User: The target is a stress-response A/B barrel domain-containing protein from Microbacterium. Where does this antibody Fv sit on it?

Target sequence: MIRHIVMFQLASSDPAEKDAQVARAKTELEALVGVVPGLRSMEVTRNGAYEGANMDFMLVADFDDLAALEAYQVHPEHEKVAAYIGTIRSGRAAIDFEV

Starting Fv: VH: QITLKESGPTLVKPTQTLTLTCTVSGFSLTSYRVNWIRQPPGKALEWLGVILPAGYAAYNAAFMSRLTITKDNSKNQVVLTMNNMDPVDTATYYCARIDLGLQGKKFDYWGQGTLVTVSS VL: DIQMTQSPSSLSASVGDRVTITCKASQDIDIYLAWYQQKPGKAPKLLIYDASTRFTGVPDRFSGSGYGTDFTFTISSLQPEDIATYFCQQAIIYSATFGQGTKLEIK

Model: It sits on a mostly helical surface. In CDR-H2, VH Leu52, Ala54, Gly55 and Tyr56 gather around target Glu70, with packing that extends to target Val74. VL Ile93 and Tyr94 in CDR-L3 meet target Glu79, and VL Tyr32 in CDR-L1 rests on target Gly86. Numbering is sequential along each chain. Every structure and effect described here is a computed prediction, and none comes from a measurement.

User: What does VH Arg33Tyr do in CDR-H1?

Model: The arginine has no steady contact with the target in the starting model, and predicted binding is about the same with tyrosine. The new side chain forms a hydrogen bond to target Gln73, so an added bond need not bring a net benefit. The substitution is not kept.

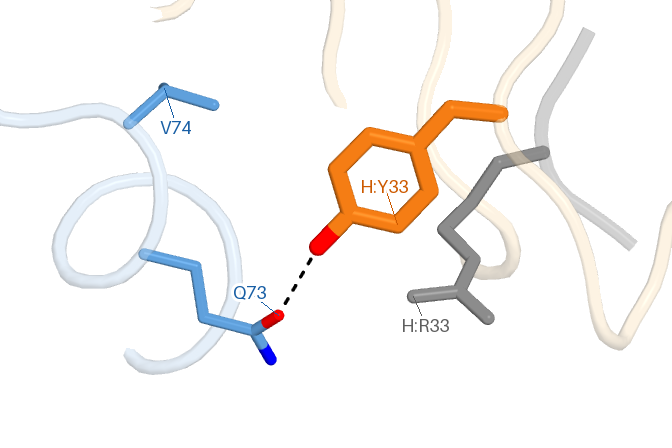
VH Arg33Tyr beside target Gln73 and Val74, with the old side chain gray, the new one orange and target residues blue. In every panel, a dashed line is a polar contact in that particular model; the text counts only contacts that most of the models share.

User: And VL Asp28His, in CDR-L1?

Model: The aspartate only grazes target Thr87. The variant is predicted to bind much like the start. Histidine finds no lasting partner, although VL Tyr32 gains a hydrogen bond to the backbone of target Gly86. Position 28 seems too peripheral to matter much.

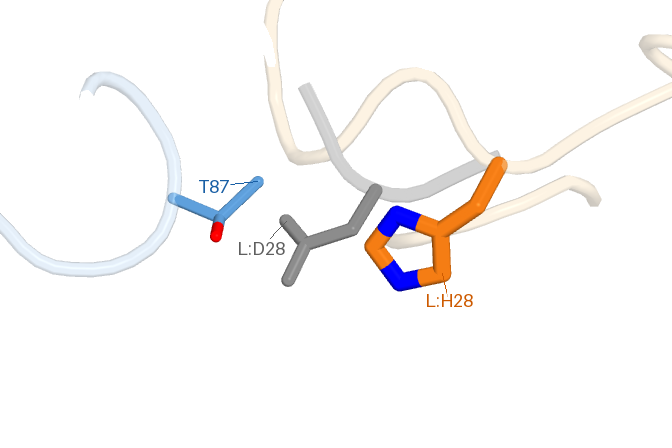
VL Asp28His with target Thr87.

User: What about VH Tyr56Phe?

Model: The tyrosine lies against target Glu70, Ala71 and Val74 and makes a backbone hydrogen bond to Glu70. Expected affinity is essentially unchanged, so the starting design stays. Phenylalanine preserves all these contacts, suggesting that they do not need the hydroxyl.

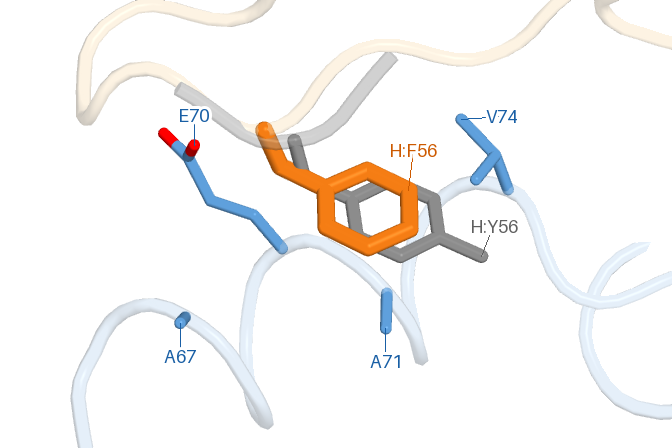
VH Tyr56Phe with target Ala67, Glu70, Ala71 and Val74.

User: How does VH Pro53Asn fare in the same loop?

Model: The proline makes only glancing contact with target Glu70. Replacing it brings neither a predicted gain nor a loss. Asparagine makes a backbone hydrogen bond to that glutamate, and VH Gln103 now touches and hydrogen bonds to target Arg89. Losing the rigidity of proline may offset these additions.

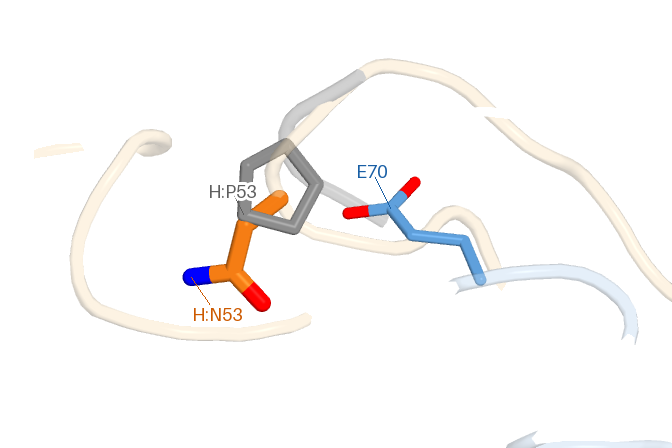
VH Pro53Asn near target Glu70.

User: What happens with VH Tyr56Gly?

Model: This removes the ring that covers target Glu70, Ala71 and Val74. The variant is predicted to bind far worse. No reliable pose emerges, so its contacts cannot be described. Glycine probably both gives up the packing and loosens a loop whose backbone holds target Glu70.

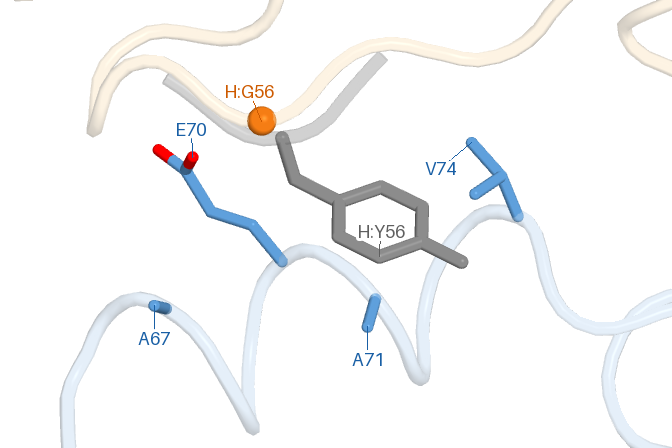
VH Tyr56Gly with target Ala67, Glu70, Ala71 and Val74.

User: What happens with VL Asp30Tyr?

Model: This CDR-L1 aspartate just brushes target Gly86 and Thr87. Predicted binding is far stronger with tyrosine, and the variant becomes the best design so far. The ring settles against target Thr87. A plausible reason is that a larger, neutral side chain suits this uncharged patch better than a short carboxylate, which is costly to pull out of water.

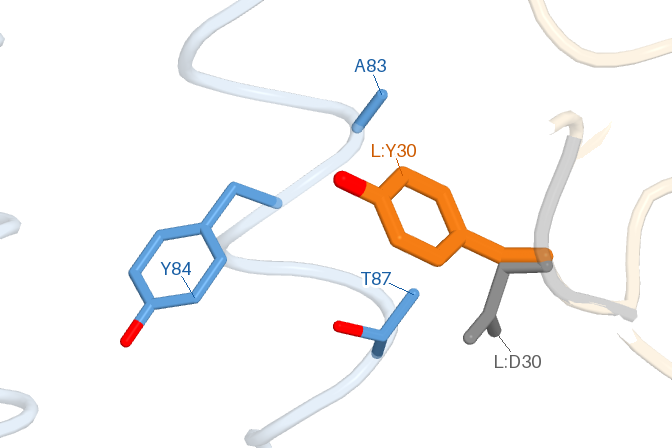
VL Asp30Tyr with target Ala83, Tyr84 and Thr87, the old binder laid onto the new pose.

User: With VL Tyr30 carried forward, what does VH Ala54Lys do?

Model: The alanine touches target Leu66 and Glu70 and has a backbone hydrogen bond to the glutamate. Lysine is expected to reduce affinity and is not kept. It retains those contacts but forms no salt bridge with target Glu70, while VH Leu102 loses its packing against target Arg92. The long, charged side chain may disturb the fit without finding a partner for its charge.

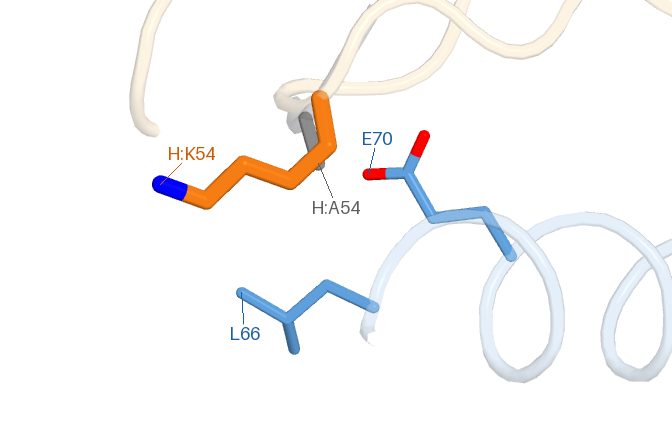
VH Ala54Lys beside target Leu66 and Glu70.

User: And VH Ala54His?

Model: It replaces the same alanine against target Leu66 and Glu70, and predicted binding is level with the best design so far. Histidine keeps both the packing and the backbone hydrogen bond. There appears to be room for a ring, so bulk alone is unlikely to explain the lysine result.

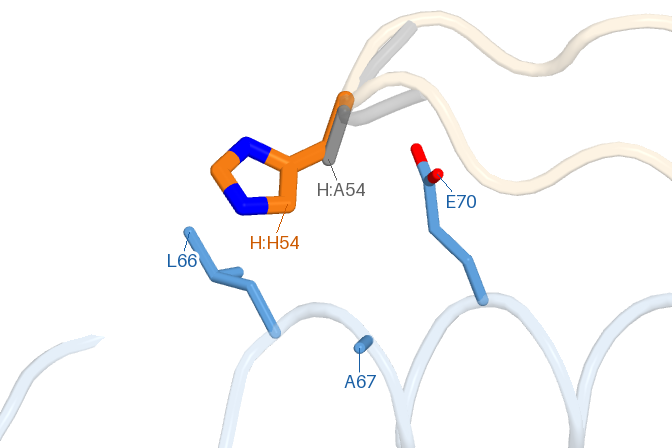
VH Ala54His beside target Leu66, Ala67 and Glu70.

User: What comes of VL Tyr30Gln?

Model: The tyrosine rests on target Thr87. With glutamine the design is predicted to bind about equally well, so tyrosine stays. Glutamine lies against target Ala83. VL Tyr32 shifts from target Gly86 to Ala83 and Thr87, hydrogen bonding to the Ala83 backbone, and VH Ala58 leaves target Val74. An aromatic ring thus seems optional at VL position 30, and the earlier predicted gain may owe much to removing the aspartate.

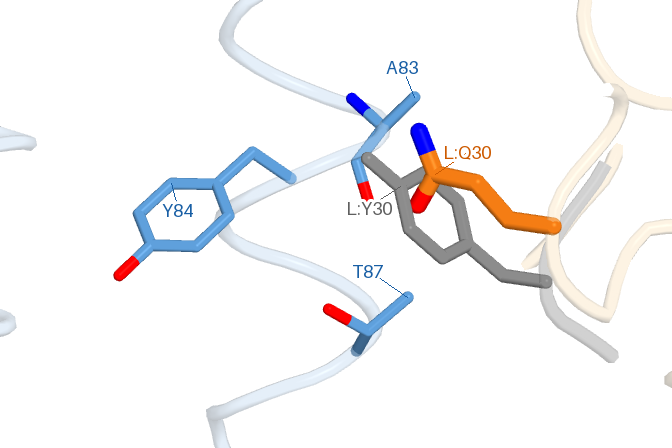
VL Tyr30Gln with target Ala83, Tyr84 and Thr87.

User: How about VH Tyr56Arg?

Model: The tyrosine spans target Glu70, Ala71 and Val74. The arginine variant is expected to be a weaker binder. It keeps the backbone hydrogen bond and still touches target Glu70 and Ala71, but it loses Val74 and makes no salt bridge. A flat, nonpolar ring probably covers the valine better than a flexible, charged chain can.

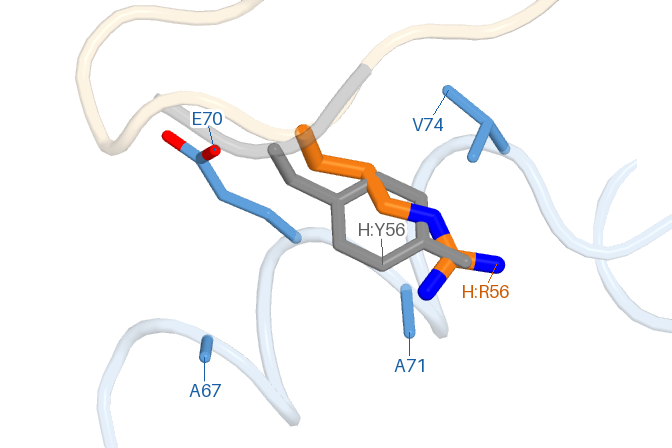
VH Tyr56Arg with target Ala67, Glu70, Ala71 and Val74.

User: What is the effect of VH Leu52Val?

Model: The leucine nestles among target Glu70, Gln73 and Val74. Shortening it gives a large predicted loss. Valine still meets Glu70 and Val74 but no longer reaches Gln73. Its neighbors adjust too: VH Val50 meets target Val74, VH Pro53 meets target Glu70, and VH Ala54 trades target Leu66 for Ala67. VH Gly55 and Tyr56 both lose their backbone hydrogen bonds to target Glu70, which suggests that leucine seats the loop where those bonds can form.

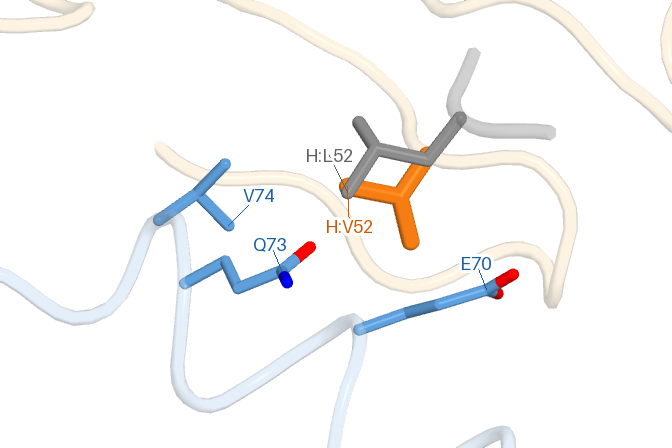
VH Leu52Val among target Glu70, Gln73 and Val74.

User: What does VH Tyr56Phe do now that VL Tyr30 is present?

Model: The VH tyrosine still covers target Glu70, Ala71 and Val74. This time the substitution is expected to enhance affinity, and it joins the best design so far. Phenylalanine makes the same contacts, backbone hydrogen bond included, so nothing local explains the result. Farther away, VL Tyr32 moves from target Gly86 onto Ala83 and Thr87 and bonds to the Ala83 backbone. That may contribute, though the same shift accompanies VL Tyr30Gln without a predicted gain.

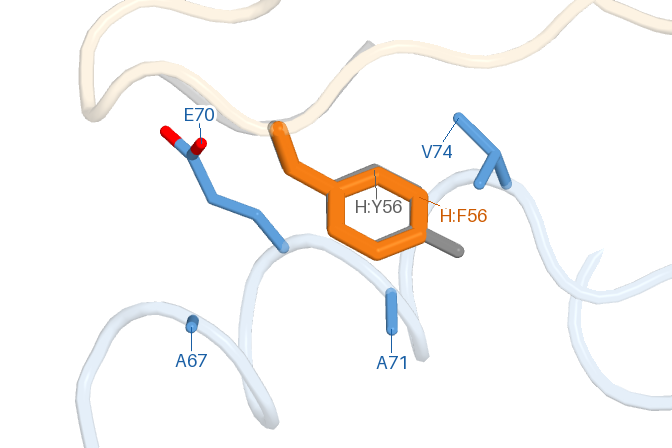
VH Tyr56Phe beside target Ala67, Glu70, Ala71 and Val74.

User: And VH Pro53Tyr on that design?

Model: The proline scarcely reaches target Glu70. Predicted binding is weaker with tyrosine, so proline stays. The new residue makes a backbone hydrogen bond to target Glu70, but VH Gly55 loses its own. Since asparagine is tolerated here, the likelier cause is a bulky ring distorting the turn, rather than the loss of proline itself.

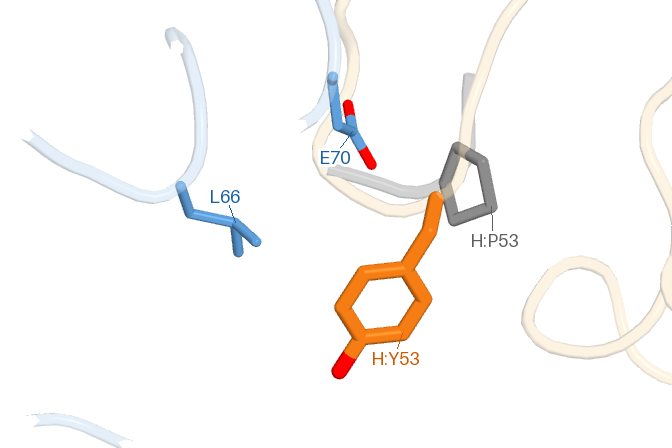
VH Pro53Tyr near target Leu66 and Glu70.

User: How does VL Ile31Phe fare?

Model: This CDR-L1 isoleucine has no consistent contact with the target. The variant is predicted to bind better and becomes the best design so far. Phenylalanine lies against target Thr87, taking over that contact from VL Tyr32, and VL Tyr94 gains packing on target Glu79. The longer ring probably reaches a surface that isoleucine cannot, where the methyl group of threonine offers a nonpolar partner.

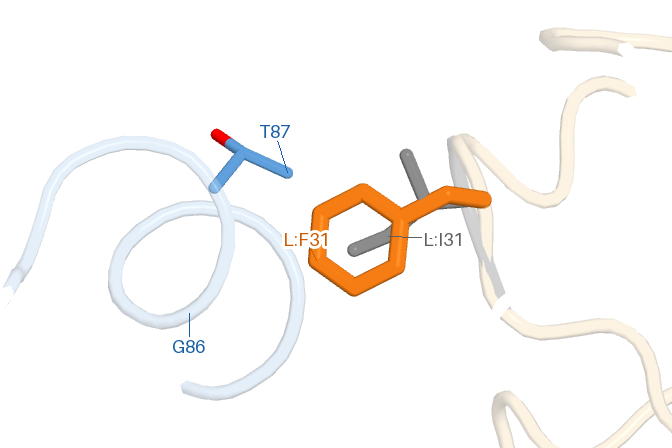
VL Ile31Phe with target Gly86 and Thr87.

User: What if the hydroxyl is restored, with VH Phe56Tyr?

Model: The phenylalanine sits on target Glu70, Ala71 and Val74, with its backbone hydrogen bond to Glu70. Predicted binding hardly changes, and phenylalanine is retained. Tyrosine reproduces every contact. Taken together, the comparisons suggest that the ring is what matters and that any advantage of phenylalanine depends on the rest of the design.

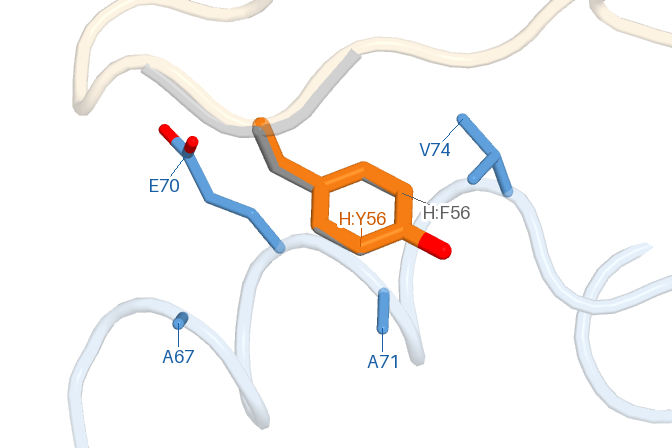
VH Phe56Tyr with target Ala67, Glu70, Ala71 and Val74.

User: What about VH Ala54Val?

Model: The alanine still lies against target Leu66 and Glu70. Valine is expected to leave affinity about where it is and is not adopted. It keeps the packing and the backbone hydrogen bond. VH Ala58 gains contact with target Val74, while target Glu79 loses its salt bridge to VH Lys105 and its packing with VL Tyr94. These changes may roughly cancel.

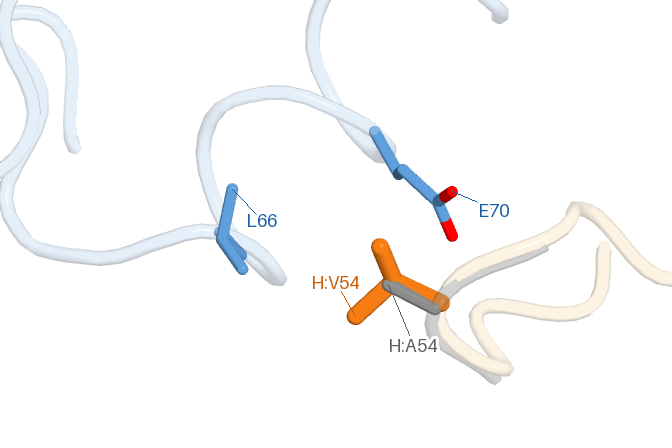
VH Ala54Val beside target Leu66 and Glu70.

User: What does VH Gly101Leu do in CDR-H3?

Model: The glycine has no stable contact with the target, and the variant is predicted to bind about as well as the best design so far. Leucine finds no contact either. Its added nonpolar surface presumably does nothing because no target surface is within reach.

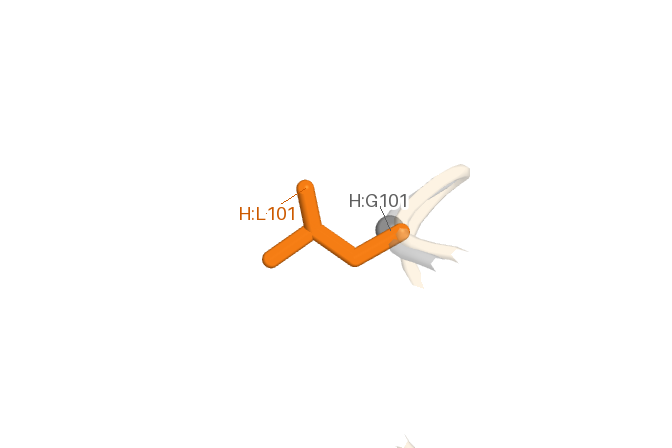
VH Gly101Leu, with no target residue close enough to be drawn.

User: And VL Tyr32Leu?

Model: The tyrosine rests on target Ala83 and hydrogen bonds to its backbone. The leucine variant is expected to be a far weaker binder. It still touches target Ala83, but its side chain cannot make the hydrogen bond. New contacts elsewhere do not compensate: VH Ala58 with target Val74, VL Tyr94 with target Gln73, and a hydrogen bond from VL Tyr30 to target Arg24. VL Tyr32 probably anchors this loop, though the substitution removes ring and hydroxyl together and cannot separate their roles.

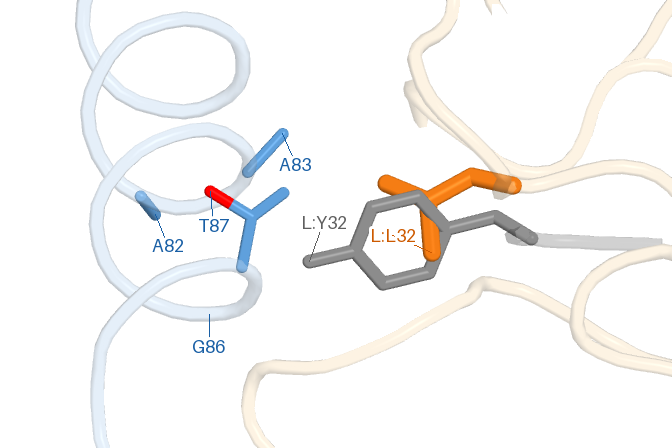
VL Tyr32Leu with target Ala82, Ala83, Gly86 and Thr87.

User: Which design is best overall?

Model: It is the one carrying VH Tyr56Phe and VL Asp30Tyr/Ile31Phe. It is predicted to bind far better than the start, and its interface is modelled with confidence.

Final Fv: VH: QITLKESGPTLVKPTQTLTLTCTVSGFSLTSYRVNWIRQPPGKALEWLGVILPAGFAAYNAAFMSRLTITKDNSKNQVVLTMNNMDPVDTATYYCARIDLGLQGKKFDYWGQGTLVTVSS VL: DIQMTQSPSSLSASVGDRVTITCKASQDIYFYLAWYQQKPGKAPKLLIYDASTRFTGVPDRFSGSGYGTDFTFTISSLQPEDIATYFCQQAIIYSATFGQGTKLEIK

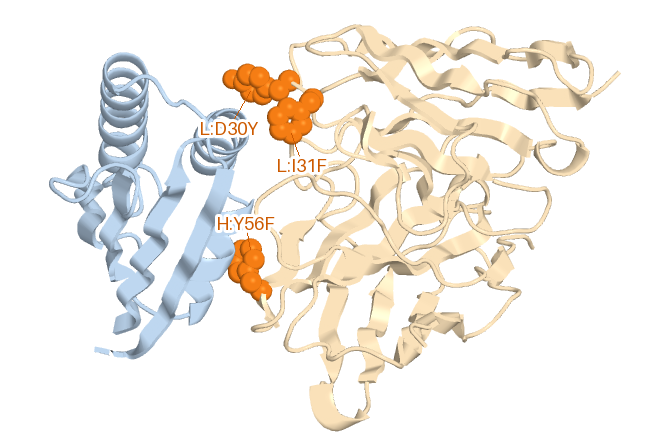
The whole final complex, with the target pale blue, the binder pale orange and side chains that differ from the start as orange spheres.

User: So what does this target want from a binder?

Model: Around target Glu70 and Val74, the predictions favor a CDR-H2 loop that combines nonpolar packing with backbone hydrogen bonds to the glutamate. That means leucine at VH 52 and phenylalanine or tyrosine at VH 56, while VH 54 accepts alanine, valine or histidine.

Along target Ala83, Tyr84 and Thr87, they favor a neutral residue such as tyrosine or glutamine at VL 30, phenylalanine at VL 31, and a tyrosine at VL 32 that can bond to the target backbone.

In the final model, VL Ile93, VL Tyr94 and VH Lys105 also surround target Glu79, VH Arg33 bonds to target Gln73, VL Ile92 touches target Ala83, and VH Leu102 meets target Arg92. Of these, only VH 33 is varied, so preferences at the others are unknown.

The predictions argue against aspartate at VL 30, leucine at VL 32, valine at VH 52, tyrosine at VH 53 and glycine at VH 56. They also disfavor lysine at VH 54 and arginine at VH 56: although target Glu70 is acidic, it appears better served by a well-placed backbone than by a positive charge at either position.